Biochemist: The target is a barstar family protein from Actinomycetota: MSRPERVPGPLRAVLLAVGAAGCTPRVVSGPASKAEFLDAVAEAFAFPPWFGRNYDALADCLADLSWLPGGRFALVWVGWERLRAADPAAFDVLQEILAAAVTADRLAVYLVDDPPG

The starting nanobody, numbered sequentially, is: QVQLQESGGGLVQAGGSLRLSCTVSGRTDNVILSGWFRQAAGKGREFVAAMDWSGGSTYHTDSVKGRFTISKDSAKNTMYLQMNSLKPEDTAVYYCAHLERISSRRFEKFHWNWGQGTQVTVSS

The predicted pose of the binder on its target:
Amino acid sequence: MSRPERVPGPLRAVLLAVGAAGCTPRVVSGPASKAEFLDAVAEAFAFPPWFGRNYDALADCLADLSWLPGGRFALVWVGWERLRAADPAAFDVLQEILAAAVTADRLAVYLVDDPPG
Amino acid sequence: QVQLQESGGGLVQAGGSLRLSCTVSGRTDNVILSGWFRQAAGKGREFVAAMDWSGGSTYHTDSVKGRFTISKDSAKNTMYLQMNSLKPEDTAVYYCAHLERISSRRFEKFHWNWGQGTQVTVSS
Repeated sequence: MSRPERVPGPLRAVLLAVGAAGCTPRVVSGPASKAEFLDAVAEAFAFPPWFGRNYDALADCLADLSWLPGGRFALVWVGWERLRAADPAAFDVLQEILAAAVTADRLAVYLVDDPPG
Repeated sequence: QVQLQESGGGLVQAGGSLRLSCTVSGRTDNVILSGWFRQAAGKGREFVAAMDWSGGSTYHTDSVKGRFTISKDSAKNTMYLQMNSLKPEDTAVYYCAHLERISSRRFEKFHWNWGQGTQVTVSS
């Protein structure tokens, strides 16, 4: 199973690292369902109004991104534990989709772990 | 829309000091972090120091802690990097940057705005 990169928090540290890497950050915080996650990502990446709000549509839009400016974006998922707890099956599918969407020149994906104590 | 202009770079001998300035024009009400990054020849860009724009916390990479201090003058919309005890390893183009936030109920969009850079050269 492909999984996106996990990185230690806090979010500000991740944002500084994303900046140094030259990526434009898009932060999704704490969706607790598949529907909430799809809506949050669609809004964060300005998906077209025809976005179908399903797994295949998510994968297609993340592979496209032609409506956004050039350069590389970083999808930063904070509070992913909420979705894993509420819907583990959806969490597993979403991780697989996100990992497959990563490319060296267009999209990075990071799941942010809470920092130790 | 937001424009950043660095100044204060130059040539200095090891052990010396420089103060970089970053003047901001445009709106700043959505800026959450401001900072300095650097890029040495043939290397990737790296984080140097940052601060919360509304005041509070500052952040420094380990190699500059104790030597570099970030600050701002809110009345002049200007951010500073005081660089003391400079080493040849600090030679780089230094960029100031602002991180802007656009929030909604589900997500936050962030955008780094960059200045054009100022050269700092530290000779031995």

Structural biologist: Every structure and outcome here comes from computation, not from a bench measurement.

Biochemist: Would Glu108Ile + Phe110Tyr give me a better predicted binder?

Structural biologist: No, an equivalent one, so the starting design remains our template. In the binder's CDR3, Glu108 and Phe110 form backbone hydrogen bonds with the target's Pro25 to Val27 strand. These disappear, as does the salt bridge from binder Arg106 to target Asp39. Tyr110 keeps target Leu15 and Val27 and trades Pro25 for Leu11, but the contacts don't readily explain the tie.

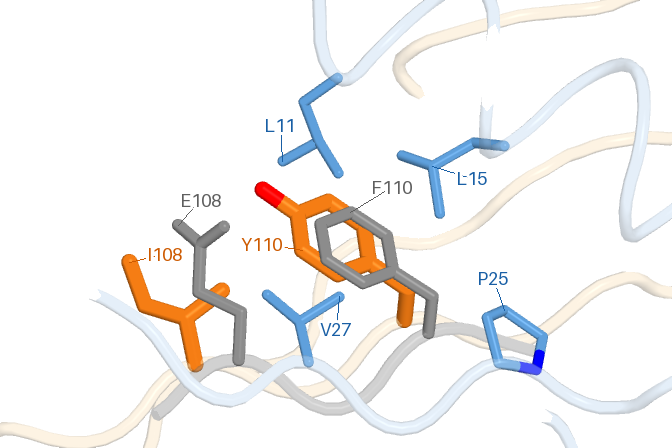
Glu108Ile + Phe110Tyr near target Leu11, Leu15, Pro25 and Val27, with old side chains gray, new ones orange and target residues blue. Throughout, dashed lines are the polar contacts of just the one model drawn; some don't hold up in repeat predictions, and the text doesn't count them.

Biochemist: True or false: Asp52Trp + Glu108Val would boost predicted affinity.

Structural biologist: False; it drops sharply. Asp52 in CDR2 forms a salt bridge with target Arg12, which tryptophan cannot replace. The variant has no reliable placement on the target, and either mutation could be responsible.

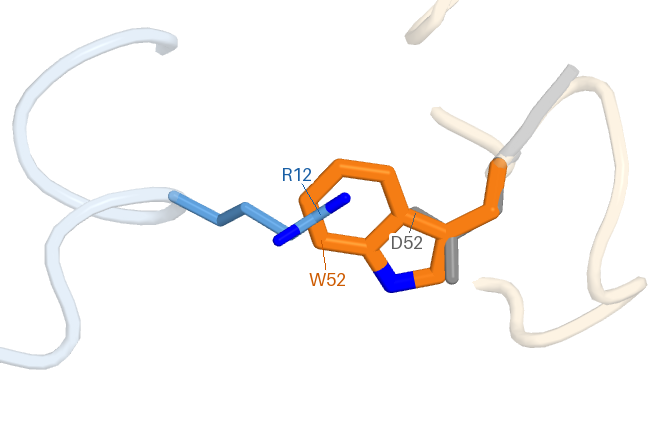
Asp52Trp near target Arg12, overlaid on the template's pose.

Biochemist: Does Glu108Gln alone tighten or loosen the modelled complex?

Structural biologist: It tightens it, and becomes the template. The backbone hydrogen bond to target Val27 persists, so contacts don't explain the gain. Glutamine keeps glutamate's shape without its charge, which may suit a surface carrying the target's acidic Glu43.

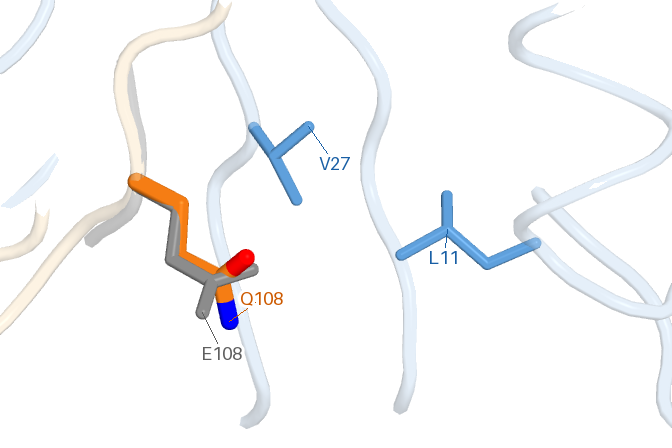
Glu108Gln near target Leu11 and Val27.

Biochemist: How does Asp52Asn + Tyr59Asp alter predicted recognition of the target?

Structural biologist: It worsens greatly, with no dependable pose. In CDR2, Asn52 lacks the charge that paired with target Arg12, while Asp59 puts a carboxylate where tyrosine lay against target Leu16. Both are plausible costs.

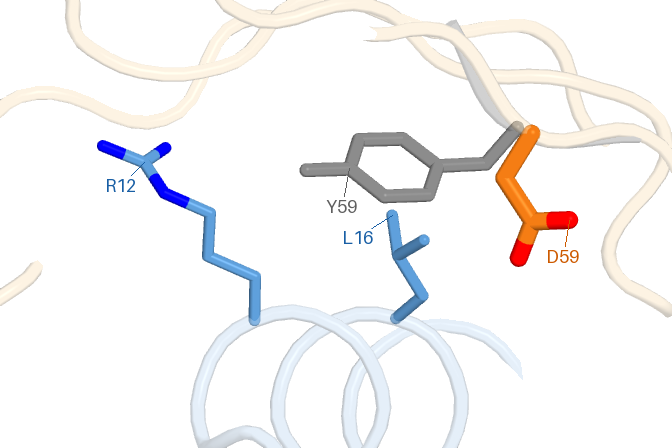
Tyr59Asp near target Arg12 and Leu16, overlaid on the template's pose.

Biochemist: Can Leu99Phe + Phe107Leu out-bind the template in the model?

Structural biologist: No, it falls far short, and docks differently. In CDR3, Leu99 sits against target Leu15, and Phe107 against Glu43 and Ala44. In the variant, Phe99 meets target Val7 and Ala17, while Leu107 only grazes Val102. Perhaps the original fit cannot absorb these size changes.

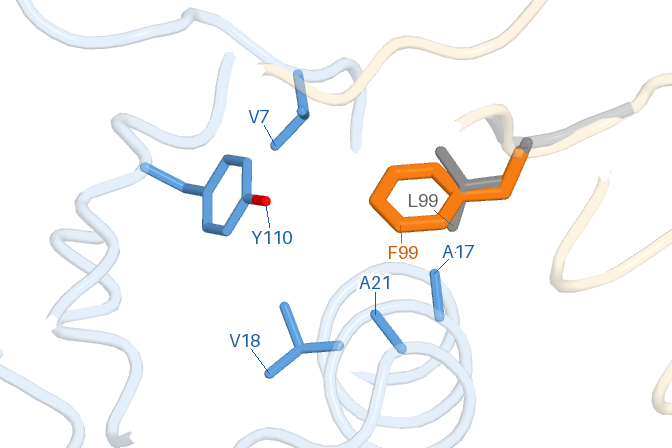
Leu99Phe near target Val7, Ala17, Val18, Ala21 and Tyr110, with the old binder overlaid on the new pose.

Biochemist: Does Phe107Tyr + Lys109Arg reduce predicted binding?

Structural biologist: No, it increases it, and both are carried forward. Tyr107 keeps target Glu43 and exchanges Ala44 for Ala40. Arg109, like the lysine, lies against target Arg26 despite their like charges, but adds a hydrogen bond to the Glu43 backbone. Its longer reach may help, though the tyrosine could share the credit.

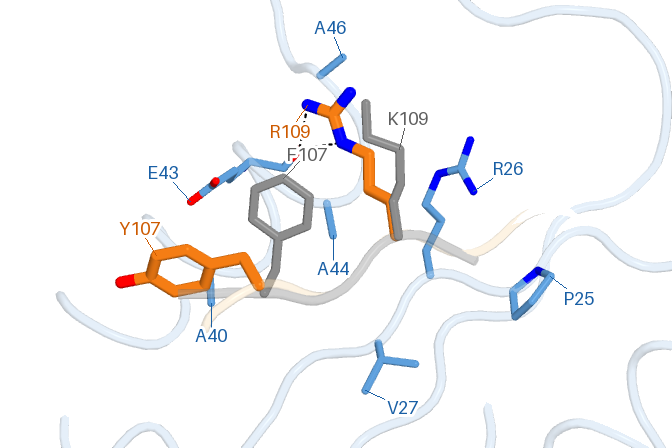
Phe107Tyr + Lys109Arg near target Arg26, Ala40, Glu43 and Ala44.

Biochemist: Would ordering Ser104Thr + Phe110Tyr give me a better binder?

Structural biologist: No, the prediction is a much worse one. Ser104 in CDR3 hydrogen-bonds to target Glu43, which threonine only brushes. Tyr110 keeps the phenylalanine's hydrophobic partners, but backbone bonds from binder positions 108 and 110 to the target strand vanish. The earlier Tyr110 variant lost those too and tied, so context seems to matter.

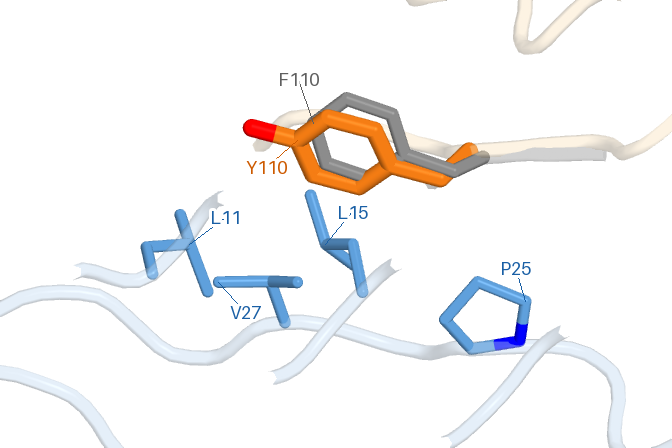
Phe110Tyr near target Leu11, Leu15, Pro25 and Val27.

Biochemist: True or false: Arg109Glu + Phe110Leu + Trp112Phe would raise computed affinity.

Structural biologist: False; it goes down. Glu109 loses the hydrogen bond to target Glu43 and makes only glancing contacts, possibly repelled by that acid. Leu110 keeps target Leu15 and Pro25 but loses Val27 and the backbone bond to Pro25. At CDR3 position 112, phenylalanine covers target Gly19 and Pro25, giving up Leu16 and tryptophan's hydrogen bond to the Leu15 backbone.

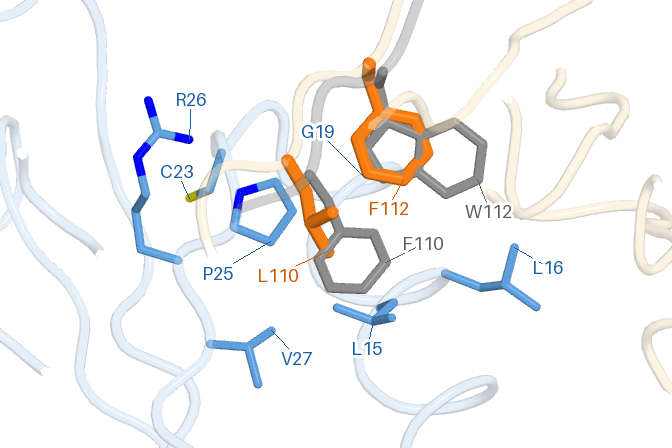
Phe110Leu + Trp112Phe near target Leu15, Leu16, Gly19 and Pro25.

Biochemist: Does Ser104Pro + Phe110Leu + Trp112Phe tighten or loosen the modelled complex?

Structural biologist: It tightens it, giving a new template. Pro104 gives up the bond to target Glu43 but may stiffen the loop. Leu110 holds both backbone bonds, to target Pro25 and Arg26, Phe112 again covers Gly19 and Pro25, and binder Tyr59 gains target Arg12. The previous variant shared Leu110 and Phe112, so the difference lies in keeping Arg109, adding Pro104, or both.

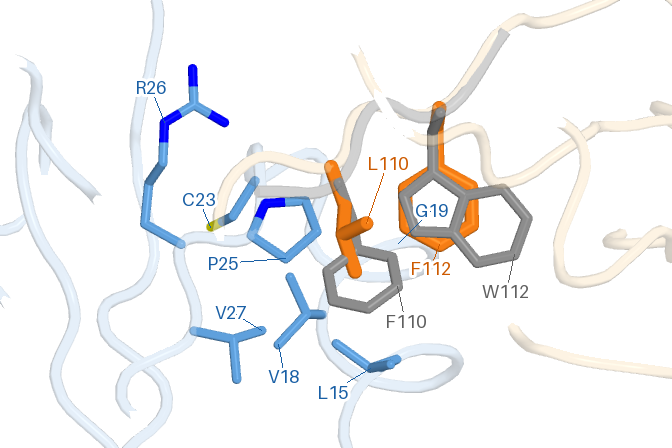
Phe110Leu + Trp112Phe near target Leu15, Gly19, Pro25 and Arg26.

Biochemist: How does Gly55Ser + Arg101Asn alter recognition in the model?

Structural biologist: It improves, and both stay. Neither position 55 in CDR2 nor 101 in CDR3 touches the target consistently, before or after. Binder Leu110 picks up target Val27, so the effect may be indirect, through loop shape.

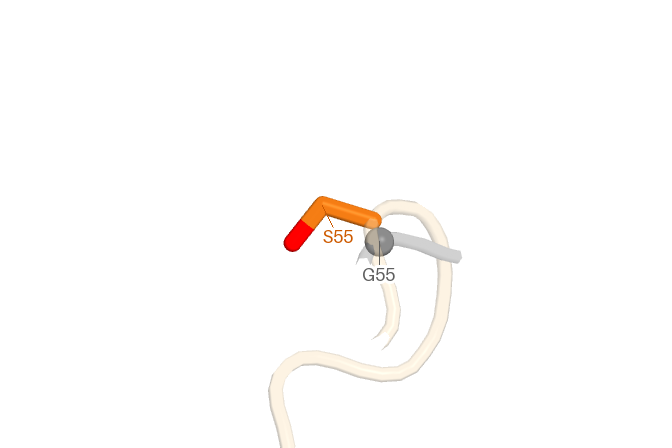
Gly55Ser, with no target residue close enough to draw.

Biochemist: Is Arg109Tyr + Phe112Trp predicted to out-bind the template?

Structural biologist: No, it falls short. Tyr109 keeps the hydrogen bond to target Glu43 but loses Arg26, Ala44 and Ala46. Trp112 regains target Leu15 and Leu16, yet binder Leu110 loses its packing and backbone bond with Pro25. Extra contact at one position apparently doesn't repay the losses nearby.

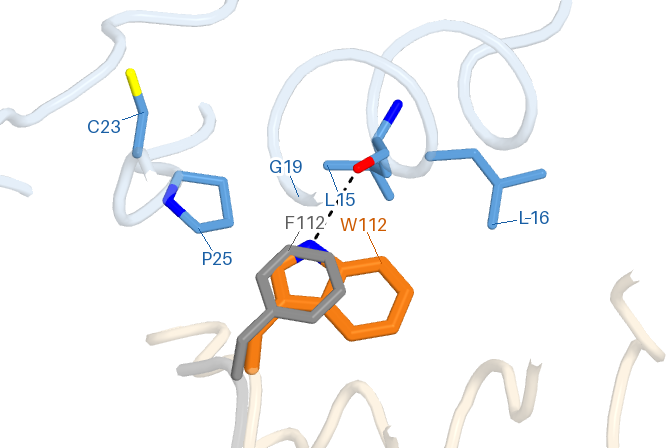
Phe112Trp near target Leu15, Leu16, Gly19 and Pro25.

Biochemist: Does Trp53Ser + His111Asn reduce computed binding?

Structural biologist: No, it increases it, and this becomes the template. Position 53 in CDR2 has no lasting target contact either way. In CDR3, Asn111 hydrogen-bonds to target Arg26, which histidine did not, although binder Leu110 lets go of Val27. The new bond is a plausible contributor, but it isn't tested alone.

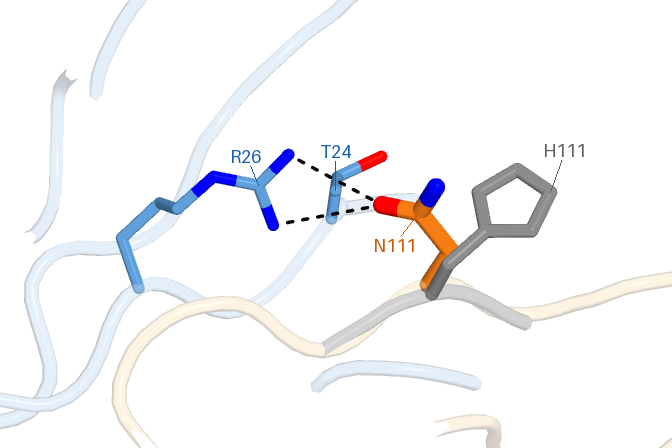
His111Asn near target Thr24 and Arg26.

Biochemist: Would Gln108Phe + Phe112Val be a better binder to order?

Structural biologist: No, it is predicted to be far worse, with no trustworthy pose. Gln108 bonds to the target's Val27 backbone and rests on Ala44, where a ring may fit poorly. Valine may also be too short to cover target Gly19 and Pro25 as Phe112 does.

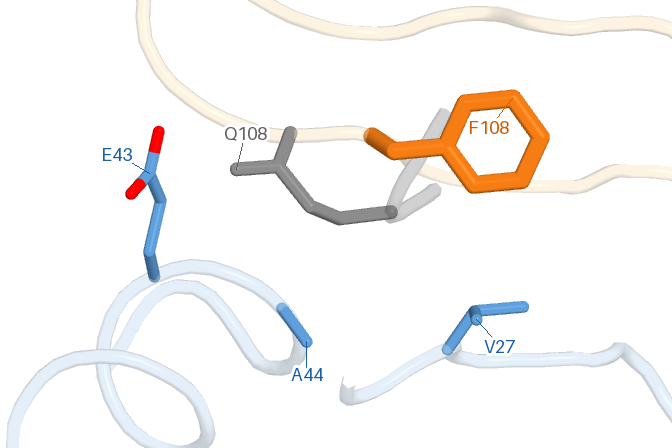
Gln108Phe near target Val27, Glu43 and Ala44, overlaid on the template's pose.

Biochemist: True or false: Arg109Gln + Leu110Pro would boost modelled affinity.

Structural biologist: False; it falls steeply, and the pose shifts. Gln109 hydrogen-bonds to the target's Val27 backbone instead of Glu43. Pro110 still touches target Leu15 and Pro25, but its backbone bonds are gone, as are the hydrogen bonds from binder Gln108 and Asn111. Proline has no backbone NH to donate, which probably disrupts pairing with the strand.

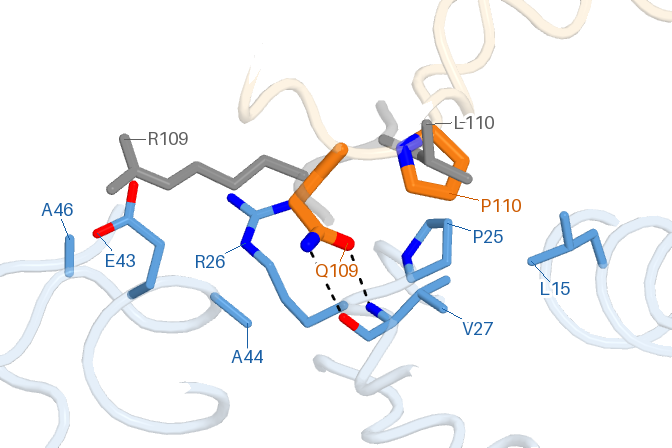
Arg109Gln + Leu110Pro near target Leu15, Pro25, Arg26, Val27 and Glu43.

Biochemist: In the model, does Glu100Tyr + Arg106Gly tighten or loosen the complex?

Structural biologist: It tightens it, and both join the template. Both lie in CDR3. Arg106 by now only skims target Glu43, and neither Gly106 nor either residue at 100 makes a steady contact. Glycine might ease a turn in the loop, but the contacts offer no explanation.

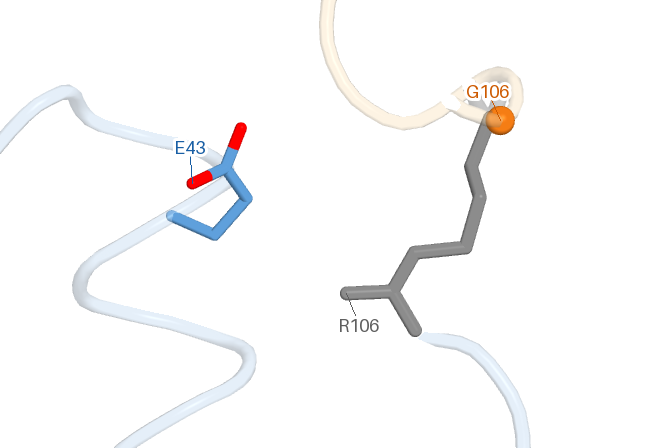
Arg106Gly near target Glu43.

Biochemist: How does Leu110Asp alter predicted recognition?

Structural biologist: It worsens drastically, and no convincing pose emerges. Leu110 rests on target Leu15 while its backbone bonds to Pro25 and Arg26. This single mutation puts a charge against a hydrophobic surface, probably at a heavy cost in shedding water.

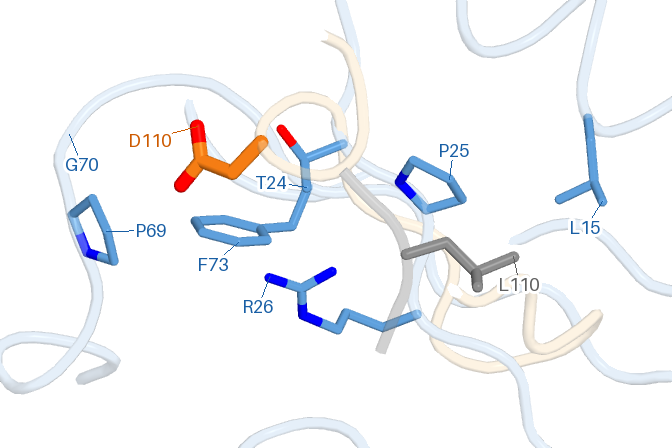
Leu110Asp near target Leu15, Pro25 and Arg26, overlaid on the template's pose.

Biochemist: Can Tyr59Thr + Arg109Phe beat the template's computed binding?

Structural biologist: No, it falls far below. Thr59 scarcely reaches target Arg12, where tyrosine packed. In this template, Arg109 makes both a salt bridge and a hydrogen bond with target Glu43; phenylalanine can supply neither and keeps only Ala46. The backbone bonds from binder Gln108 to Val27 and Leu110 to Pro25 also go, suggesting that Arg109 helps seat the loop.

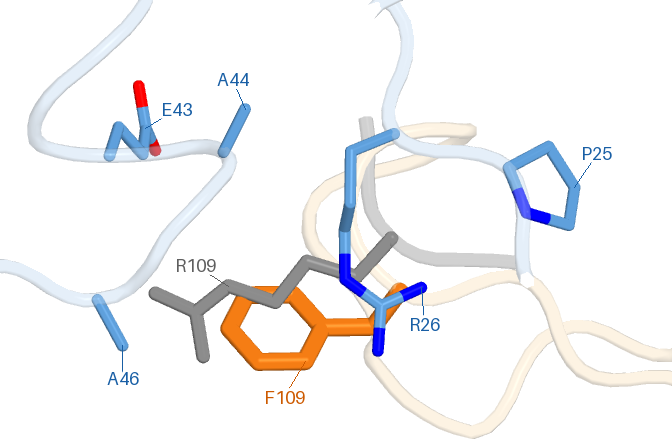
Arg109Phe near target Arg26, Glu43, Ala44 and Ala46.

Biochemist: Does Leu33Tyr + Leu99Ala + Phe112Ala reduce predicted binding?

Structural biologist: Yes, severely, leaving no credible pose. Leu33 in CDR1 sits against target Arg12 and Leu16, where tyrosine may be too bulky. The alanines remove most of the side chains covering target Leu15, Gly19 and Pro25. Any of the three could be to blame.

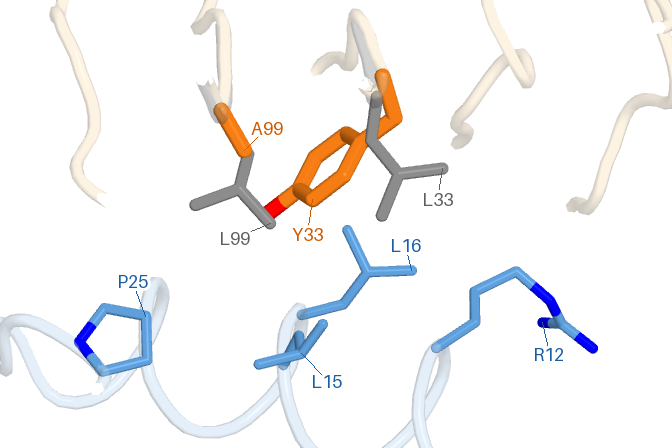
Leu33Tyr + Leu99Ala near target Arg12, Leu15, Leu16 and Pro25, overlaid on the template's pose.

Biochemist: Which design comes out best overall?

Structural biologist: The template completed by Glu100Tyr + Arg106Gly. It also carries Trp53Ser + Gly55Ser + Arg101Asn + Ser104Pro + Phe107Tyr + Glu108Gln + Lys109Arg + Phe110Leu + His111Asn + Trp112Phe. It is predicted to bind far better than the start, with a confidently modelled interface.

Its sequence is: QVQLQESGGGLVQAGGSLRLSCTVSGRTDNVILSGWFRQAAGKGREFVAAMDSSSGSTYHTDSVKGRFTISKDSAKNTMYLQMNSLKPEDTAVYYCAHLYNISPRGYQRLNFNWGQGTQVTVSS

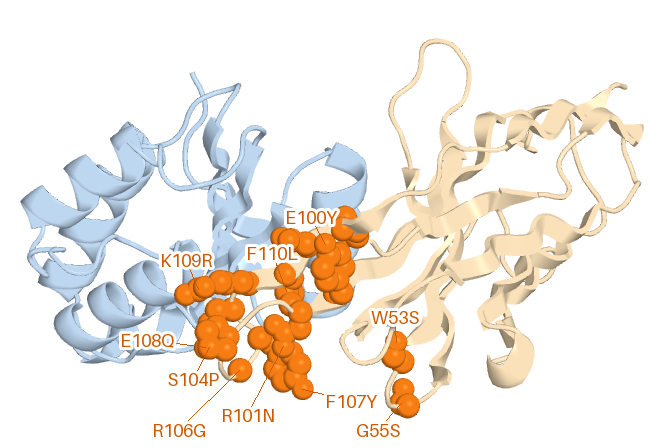
The final complex, target pale blue and binder pale orange, with side chains that differ from the start as orange spheres.

Biochemist: So what does this target want from a binder?

Structural biologist: The predictions favor hydrophobic cover for the target helix bearing Leu15, Leu16, Gly19 and Ala20. Binder Leu33, Leu99 and Phe112 provide it, along with Ala50 and the framework's Phe37, Phe47 and Trp114, while Tyr59 lies against target Arg12.

They also favor CDR3 hydrogen-bonding along the target's Pro25 to Val27 strand, with neutral glutamine at 108, hydrophobic leucine at 110 and asparagine at 111. Arginine at 109 reaches target Glu43, and an aromatic ring suits 112.

They disfavor aspartate or proline at 110, small residues at 112, and replacing Arg109, Leu99, Tyr59 or Asp52, although Asp52 ends without a steady contact. Most of those mutations come in combinations, so their individual costs are uncertain; only the gain from Glu108Gln and the loss from Leu110Asp are isolated.